# Reading the interface between a minibinder and a MerR family regulator

The target was a MerR family transcriptional regulator from Actinomycetes, and the sequence used may represent just one domain of it. The site centred on a partly nonpolar helix, the proline-rich loop following it, and a second loop bearing an aspartate.

Target sequence: MTDHSIGAFSALSRISIRMLRHYDEHGLLKPASVDPDTGYRRYSDAQLADALRIRRLRDVGFSVSAIGAVTATDEEDSYRRALILQHEALQHELRATEERIALLHQLLNSKGSTMDAITVSRATLPASTVVSLRGTIPAYDREGLLWQQFMPEVARQNLTPAGPGGAIEHDGEYRESEVDISVWVPVVAGSTASAPLEVFHLPAQEAVVARVVGPYALITEAHGRIAEFARAEGLTLAAGGPDAPVEQRNRNRYLSDPGAGSEHVTEVIVALAAC

The binder was a 69-residue minibinder that faced this site with two helices.

Starting sequence: SRAEEILEEFRESQRQAMEQYKKALEENKDGGPASQAKAPQAALKFMRNFNRSWRNLQRQLEELEEAAQ

Here is the predicted structure of the unmutated complex.
Amino acid sequence: MTDHSIGAFSALSRISIRMLRHYDEHGLLKPASVDPDTGYRRYSDAQLADALRIRRLRDVGFSVSAIGAVTATDEEDSYRRALILQHEALQHELRATEERIALLHQLLNSKGSTMDAITVSRATLPASTVVSLRGTIPAYDREGLLWQQFMPEVARQNLTPAGPGGAIEHDGEYRESEVDISVWVPVVAGSTASAPLEVFHLPAQEAVVARVVGPYALITEAHGRIAEFARAEGLTLAAGGPDAPVEQRNRNRYLSDPGAGSEHVTEVIVALAAC
Amino acid sequence: SRAEEILEEFRESQRQAMEQYKKALEENKDGGPASQAKAPQAALKFMRNFNRSWRNLQRQLEELEEAAQ
């Protein structure tokens, strides 16, 4: 068995001495032994495979602590699950960055382009039957977590969307975390579903609708424009919140391609107060 | 009526698209990491195609109503 100094092992593994010390300190990769004559860290050839595995996980964005958790078990299924979760995390970061770039482009464009991005009107919404999945998500931009659960379950229960879907916000206030959301699609009247899905009826109703063309970040501005419109027209908006009927809660309807590479078209819908 | 025929054709095409999506879900469950990562993409593909088809449906119904005027 060939022992190496930390410097020699650094050259072989292509991991800096600083990072090898860091991995030792955090228990991720400890020296095979400490030389009894010199007191220096000694690494073995057998550790090169472990070092290269750590480097590969670092290269795809695992933190030191996450690598520790993944390598603490030798279960193949746990390792594969960690890779899948990291892939999903990186795709989420990519989509979030693309949204920021799109918003930046809107801010850089002329005011005429920004003024055309949001149009507000009063509308009569038709009655519909919807299937939904309700859940708590970490933040509004994590709605995809519910869609990832929802769409396979809609398919499993043999339901077919009858129109564009959306989201319903159940909180009575803007939240920075633990957001209570339903995702939904319309279905044919009379459709039924079993847990975890819920079917409910949205009655015909009056609402103020903002059609938003652009990044989802514009939805906040759309709410301001809806409030301005309602004030100017003498209309009273429904308060919403968890104690209101579901049809009086704020919702979005998504009319465009989801995901990166497309300009979004979103309807932001705020019901008018009953009576 | 022609409008009812157009709607039923749309509904049938979307039922068929849902079956294709379900098939993609089953195929992805048994694959390796790269194949399993395709499940969210399959949902996005279905939703994208649905929204495009729905917009085309609305245009068809609108044209039919204009022609009747």

All structures were computed rather than measured, as was every verdict on whether a mutation helped, hurt or left binding alone. Each trial was made on the running best, initially the starting design.

## 1. R48Q

Binder R48, on helix 2, lay against target D257. In the predictions, R48Q appeared severely detrimental to binding. No reliable bound arrangement emerged. Glutamine is polar but neutral, so the likely cost was losing a positive charge beside the aspartate.

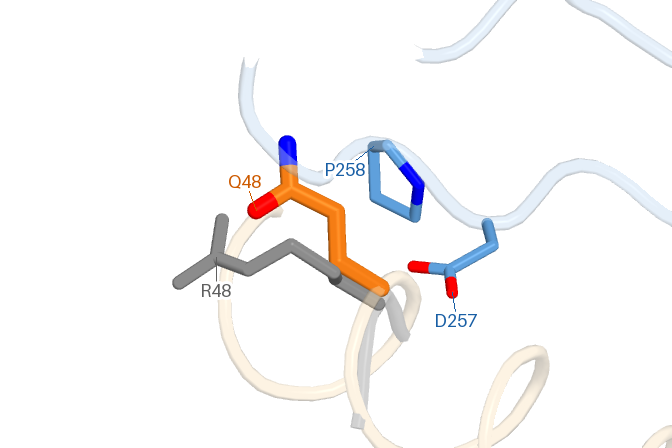
R48Q near target D257 and P258, with the old side chain in gray, the new one in orange and target residues in blue. Throughout, dashed lines are the polar contacts of just the one model drawn; the text counts only contacts that most of the models share.

## 2. Q14L

Binder Q14, on helix 1, only grazed target T160. Modelling suggested that Q14L might render the binder far less potent at binding than the running best. The mutant could not be placed with any certainty. So faint an original contact does not explain the loss, though a polar side chain may suit the nearby loop backbone better than leucine.

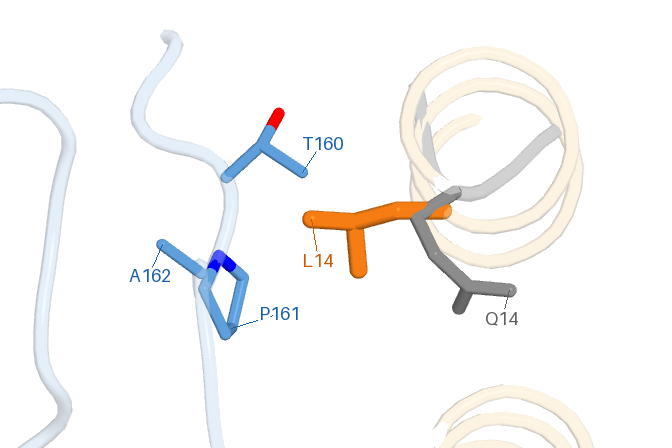
Q14L overlaid on the earlier design's pose, with target T160, P161 and A162.

## 3. M18L

Binder M18, on helix 1, rested against target A155 and P161. With the running best as the baseline, M18L sharply lowered predicted affinity. The complex was too uncertain to show new contacts. Both residues are hydrophobic, which points to shape: flexible, unbranched methionine may fit between helix and loop where branched leucine cannot.

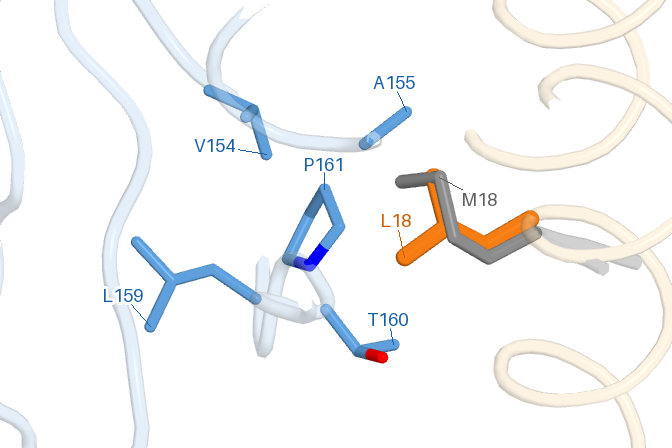
M18L superimposed on the earlier design's pose, near target A155, L159 and P161.

## 4. R48F

Binder R48, the neighbour of target D257, was exchanged for an aromatic residue. Once R48F was made, the modelled interaction was badly undermined. Again, no dependable complex formed in the model. Neither a polar amide nor a bulky ring had substituted for arginine, which supported the inference that charge mattered here.

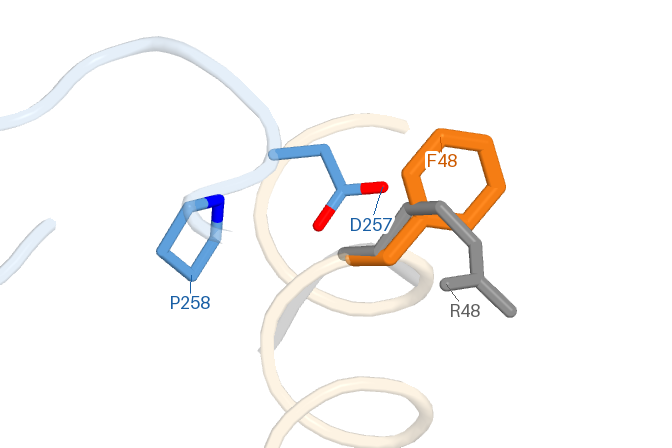
R48F beside target D257 and P258.

## 5. F50S

Binder F50, on helix 2, covered target P161, G163 and P164. The F50S mutant looked like an improvement in predicted binding, and it became the running best.

Serine made no lasting contact with the target, but the interface changed elsewhere. Binder F10 now met target A162, and binder Q14 hydrogen-bonded to the backbone of target P161, while binder R52 lost its salt bridge to target D257. Removing the ring may have let helix 1 settle closer to the loop. A side chain can touch the target and still stand in the way of a better fit.

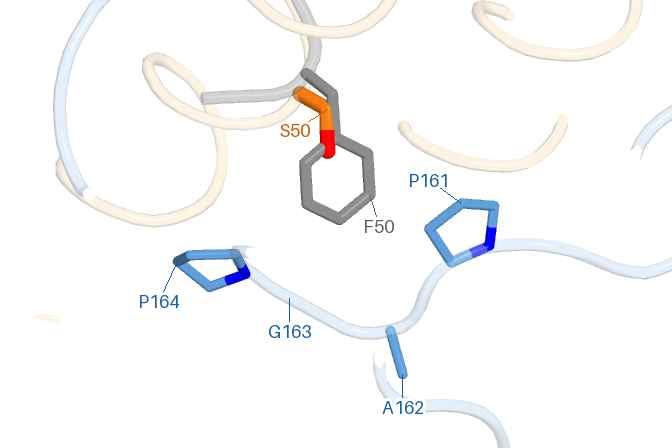
F50S with target P161, A162, G163 and P164.

## 6. M18L with F50S in place

In the running best, binder M18 still contacted target A155 and P161. Here M18L appeared strongly detrimental to computed binding. The binder had no well-defined position on the target. Seeing this in both backgrounds suggested that the preference for methionine did not depend on the ring at position 50.

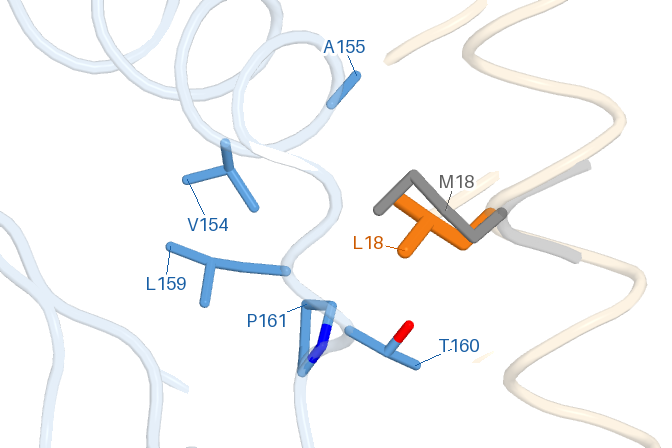
M18L laid onto the earlier design's pose, with target V154, A155 and P161.

## 7. M18L/Q36Y/R48Y

Binder M18 touched target A155 and P161, binder R48 touched target D257, and binder Q36, on helix 2, had no regular partner. The prediction was that M18L/Q36Y/R48Y might leave the binder much less potent at binding than the running best. No trustworthy contacts could be read. M18L alone could account for the loss, and removing the arginine probably did not help, but the effect of Q36Y could not be separated.

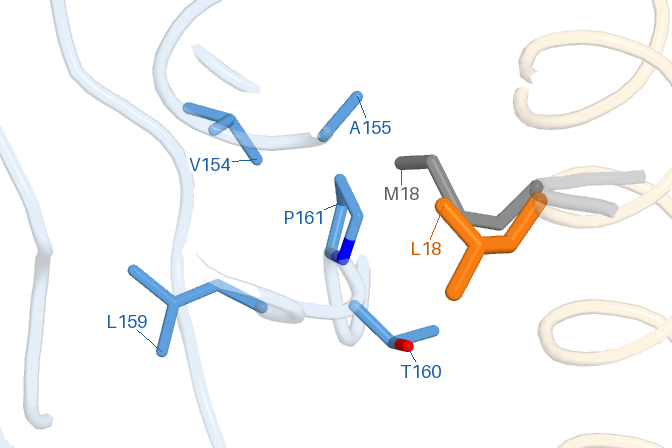
M18L from this trial, overlaid on the earlier design's pose beside target A155 and P161.

## 8. Q36E

Binder Q36 made no persistent contact with the target. Against the running best, Q36E kept predicted affinity near baseline, and it was not carried forward. Glutamate found no steady partner either. Although target R80 was in the vicinity, the opposite charges were perhaps too distant or too mobile to pair.

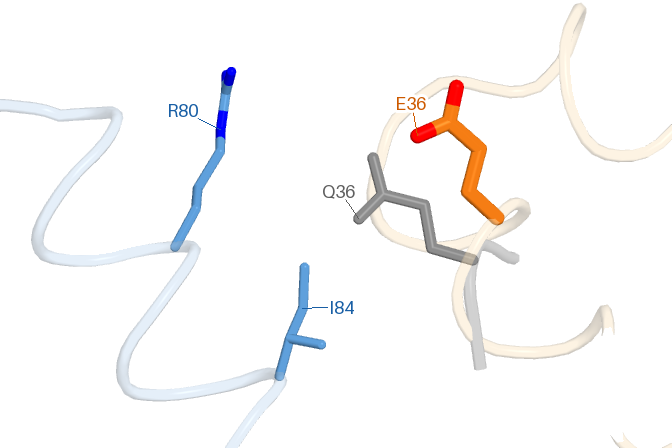
Q36E with target R80 and I84.

## 9. Q14R/L25T/R55K

Binder Q14 hydrogen-bonded to the backbone of target P161, and binder L25, further along helix 1, sat against target P152. On helix 2, binder R55 bonded to the backbone of target L255 and formed a salt bridge with target D257. Once Q14R/L25T/R55K was made, the predicted interaction was greatly weakened.

The model gave no clear binding mode. Arginine may have been too long for the backbone bond, threonine offered less nonpolar surface, and lysine kept the charge but changed the hydrogen-bonding geometry. Any of these could have contributed.

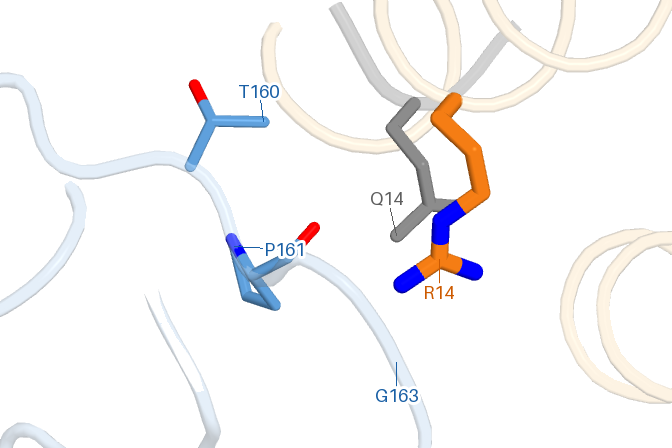
Q14R placed on the earlier design's pose, with target T160, P161 and G163.

## 10. R11Q

Binder R11, on helix 1, did not steadily engage the target. Honestly, the R11Q mutant looked like a wash in the predictions, and the running best kept arginine. Glutamine also stayed clear of the target, so the charge here probably mattered little.

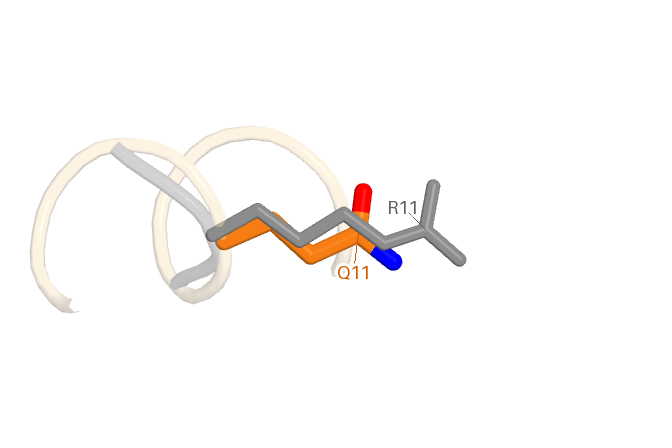
R11Q, with no target residue close enough to be drawn.

## 11. K22E/P40N/N51G

Binder K22, on helix 1, leaned on target A155 and hydrogen-bonded to target N158. On helix 2, binder P40 had no stable contact, while binder N51 lay against target L255 and S256 and bonded to the latter's backbone. K22E/P40N/N51G appeared highly detrimental to modelled binding.

The mutant's placement was unresolved. Glycine removes the hydrogen-bonding side chain and tends to destabilize helices, while glutamate reverses the charge at position 22. Both are plausible causes, though no single mutation could be blamed.

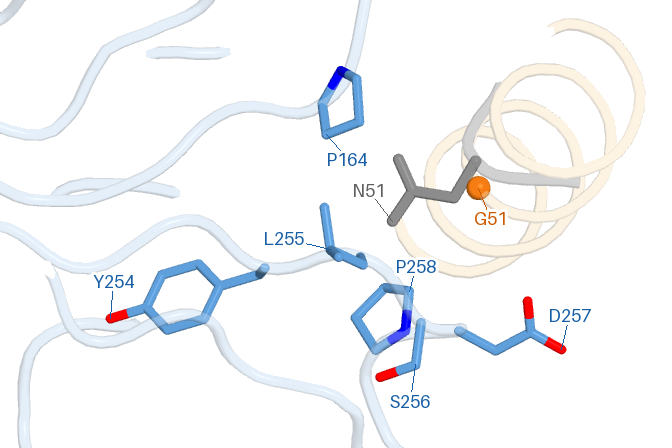
N51G overlaid on the earlier design's pose, near target Y254, L255, S256 and D257.

## 12. M18L/P33L/A37I

Binder M18 met target A155 and P161. Early in helix 2, binder P33 brushed target R80 and I84, and binder A37 had no consistent partner. By the computed comparison, M18L/P33L/A37I might make the binder far less potent at binding than the running best. No convincing complex was obtained. Every variant containing M18L had fared similarly, so this showed only that the other two mutations did not rescue it.

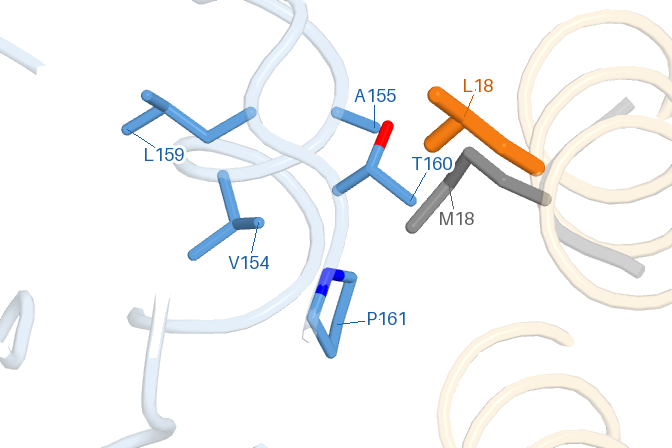
M18L from this trial, with target A155, T160 and P161.

## 13. F46A

Binder F46, on helix 2, spanned target M151 in the helix and P161 in the loop. With the running best as the baseline, F46A lowered expected affinity steeply. The model could no longer seat the binder reliably. Alanine probably left a gap in the hydrophobic centre of the interface. Unlike the ring at position 50, this one seemed to be needed.

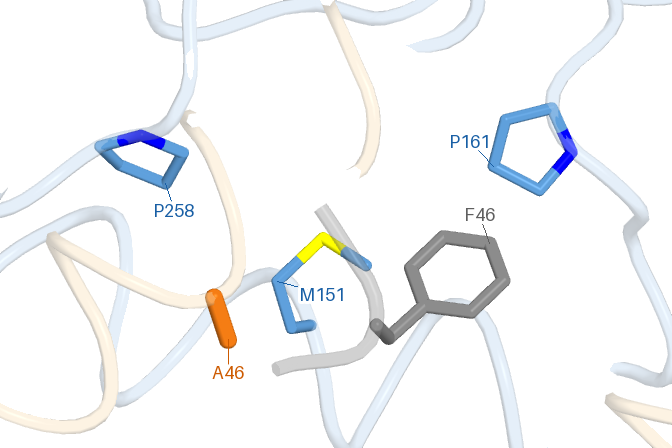
F46A superimposed on the earlier design's pose, with target M151, P161 and P258.

## 14. E12R/G32S/A43M

Binder E12, on helix 1, and G32, in the connecting loop, had no sustained target contacts. Binder A43, on helix 2, touched target M151. Once E12R/G32S/A43M was made, the predicted interaction was strengthened, and all three mutations joined F50S in the running best.

Binder M43 kept the contact with target M151 and also reached W147 and Q148, whereas binder R12 and S32 stayed unengaged. A long, pliable side chain covering more of the target helix is the most visible explanation, but A43M was never tested alone.

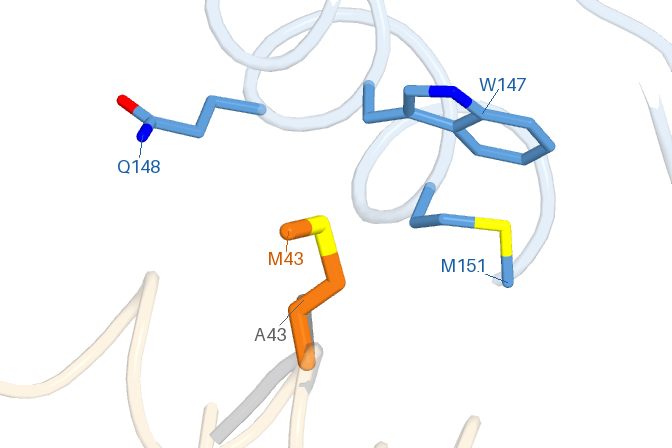
A43M with target W147, Q148 and M151.

## 15. Y21I

Binder Y21, on helix 1, lay across target M151 and A155. The Y21I mutant looked like a large step backward in predicted binding. Its bound geometry remained uncertain. Shorter, β-branched isoleucine probably could not cover the surface that the flat ring had reached.

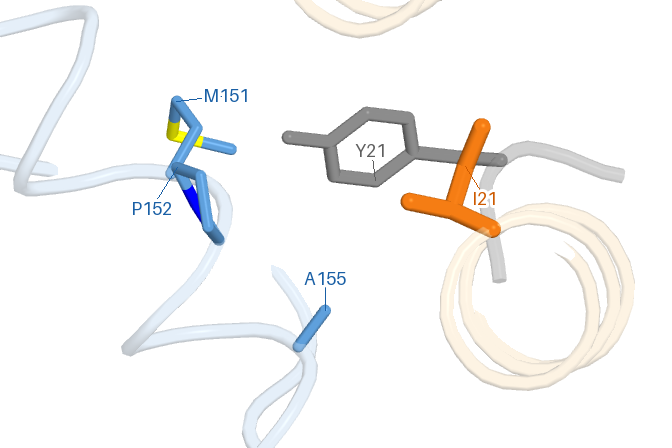
Y21I beside target M151, P152 and A155.

## 16. R55A

In the running best, binder R55 hydrogen-bonded to the backbone of target L255 but no longer showed its earlier salt bridge. R55A appeared essentially inconsequential for computed binding and was not kept. Alanine had no lasting target contact. The lost bond may have been exposed to water, which could readily replace it.

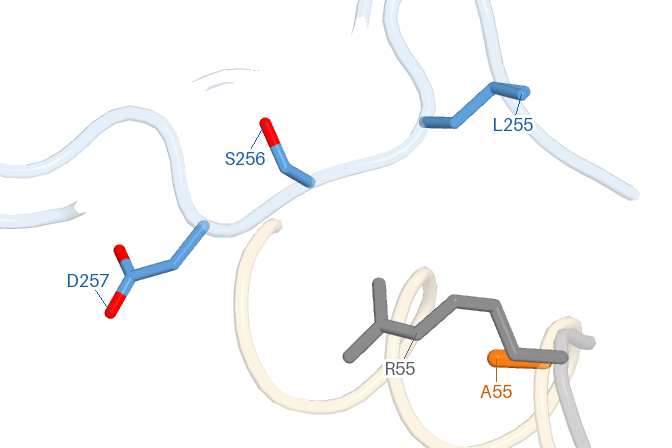
R55A with target L255, S256 and D257.

## The overall best design

The best design carried E12R/G32S/A43M/F50S. It was predicted to bind far better than the start, and its modelled interface was well defined.

Final sequence: SRAEEILEEFRRSQRQAMEQYKKALEENKDGSPASQAKAPQAMLKFMRNSNRSWRNLQRQLEELEEAAQ

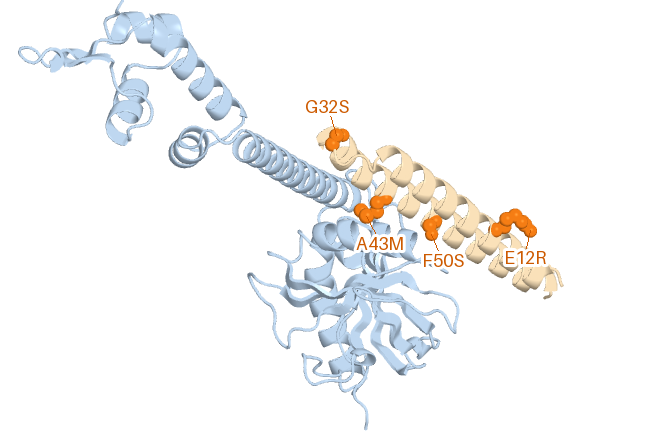
The whole final complex, with the target in pale blue, the binder in pale orange and side chains that differ from the start as orange spheres.

## What this target wants from a binder

The predictions favored a closely fitted hydrophobic patch over target M151, A155 and P161. It was carried by aromatic rings at binder positions 21 and 46 and a flexible methionine at 18. Methionine at 43 extended the patch to target W147 and Q148, although its benefit was inferred from a combined mutation. At binder position 50, small serine was preferred to phenylalanine.

Around that patch, the predictions favored binder Q14 facing the backbone of target P161 and positively charged binder R48 beside target D257. Binder K22, L25 and N51 also made contacts that seem worth preserving, but they were changed only in combinations. Binder F10, L44, M47 and W54 added packing that went untested. Positions 11, 36 and 55 each tolerated the one substitution tried there alone.

The changes to avoid, by these predictions, were leucine at binder position 14 or 18, loss of the ring at 21 or 46, and a neutral residue at 48.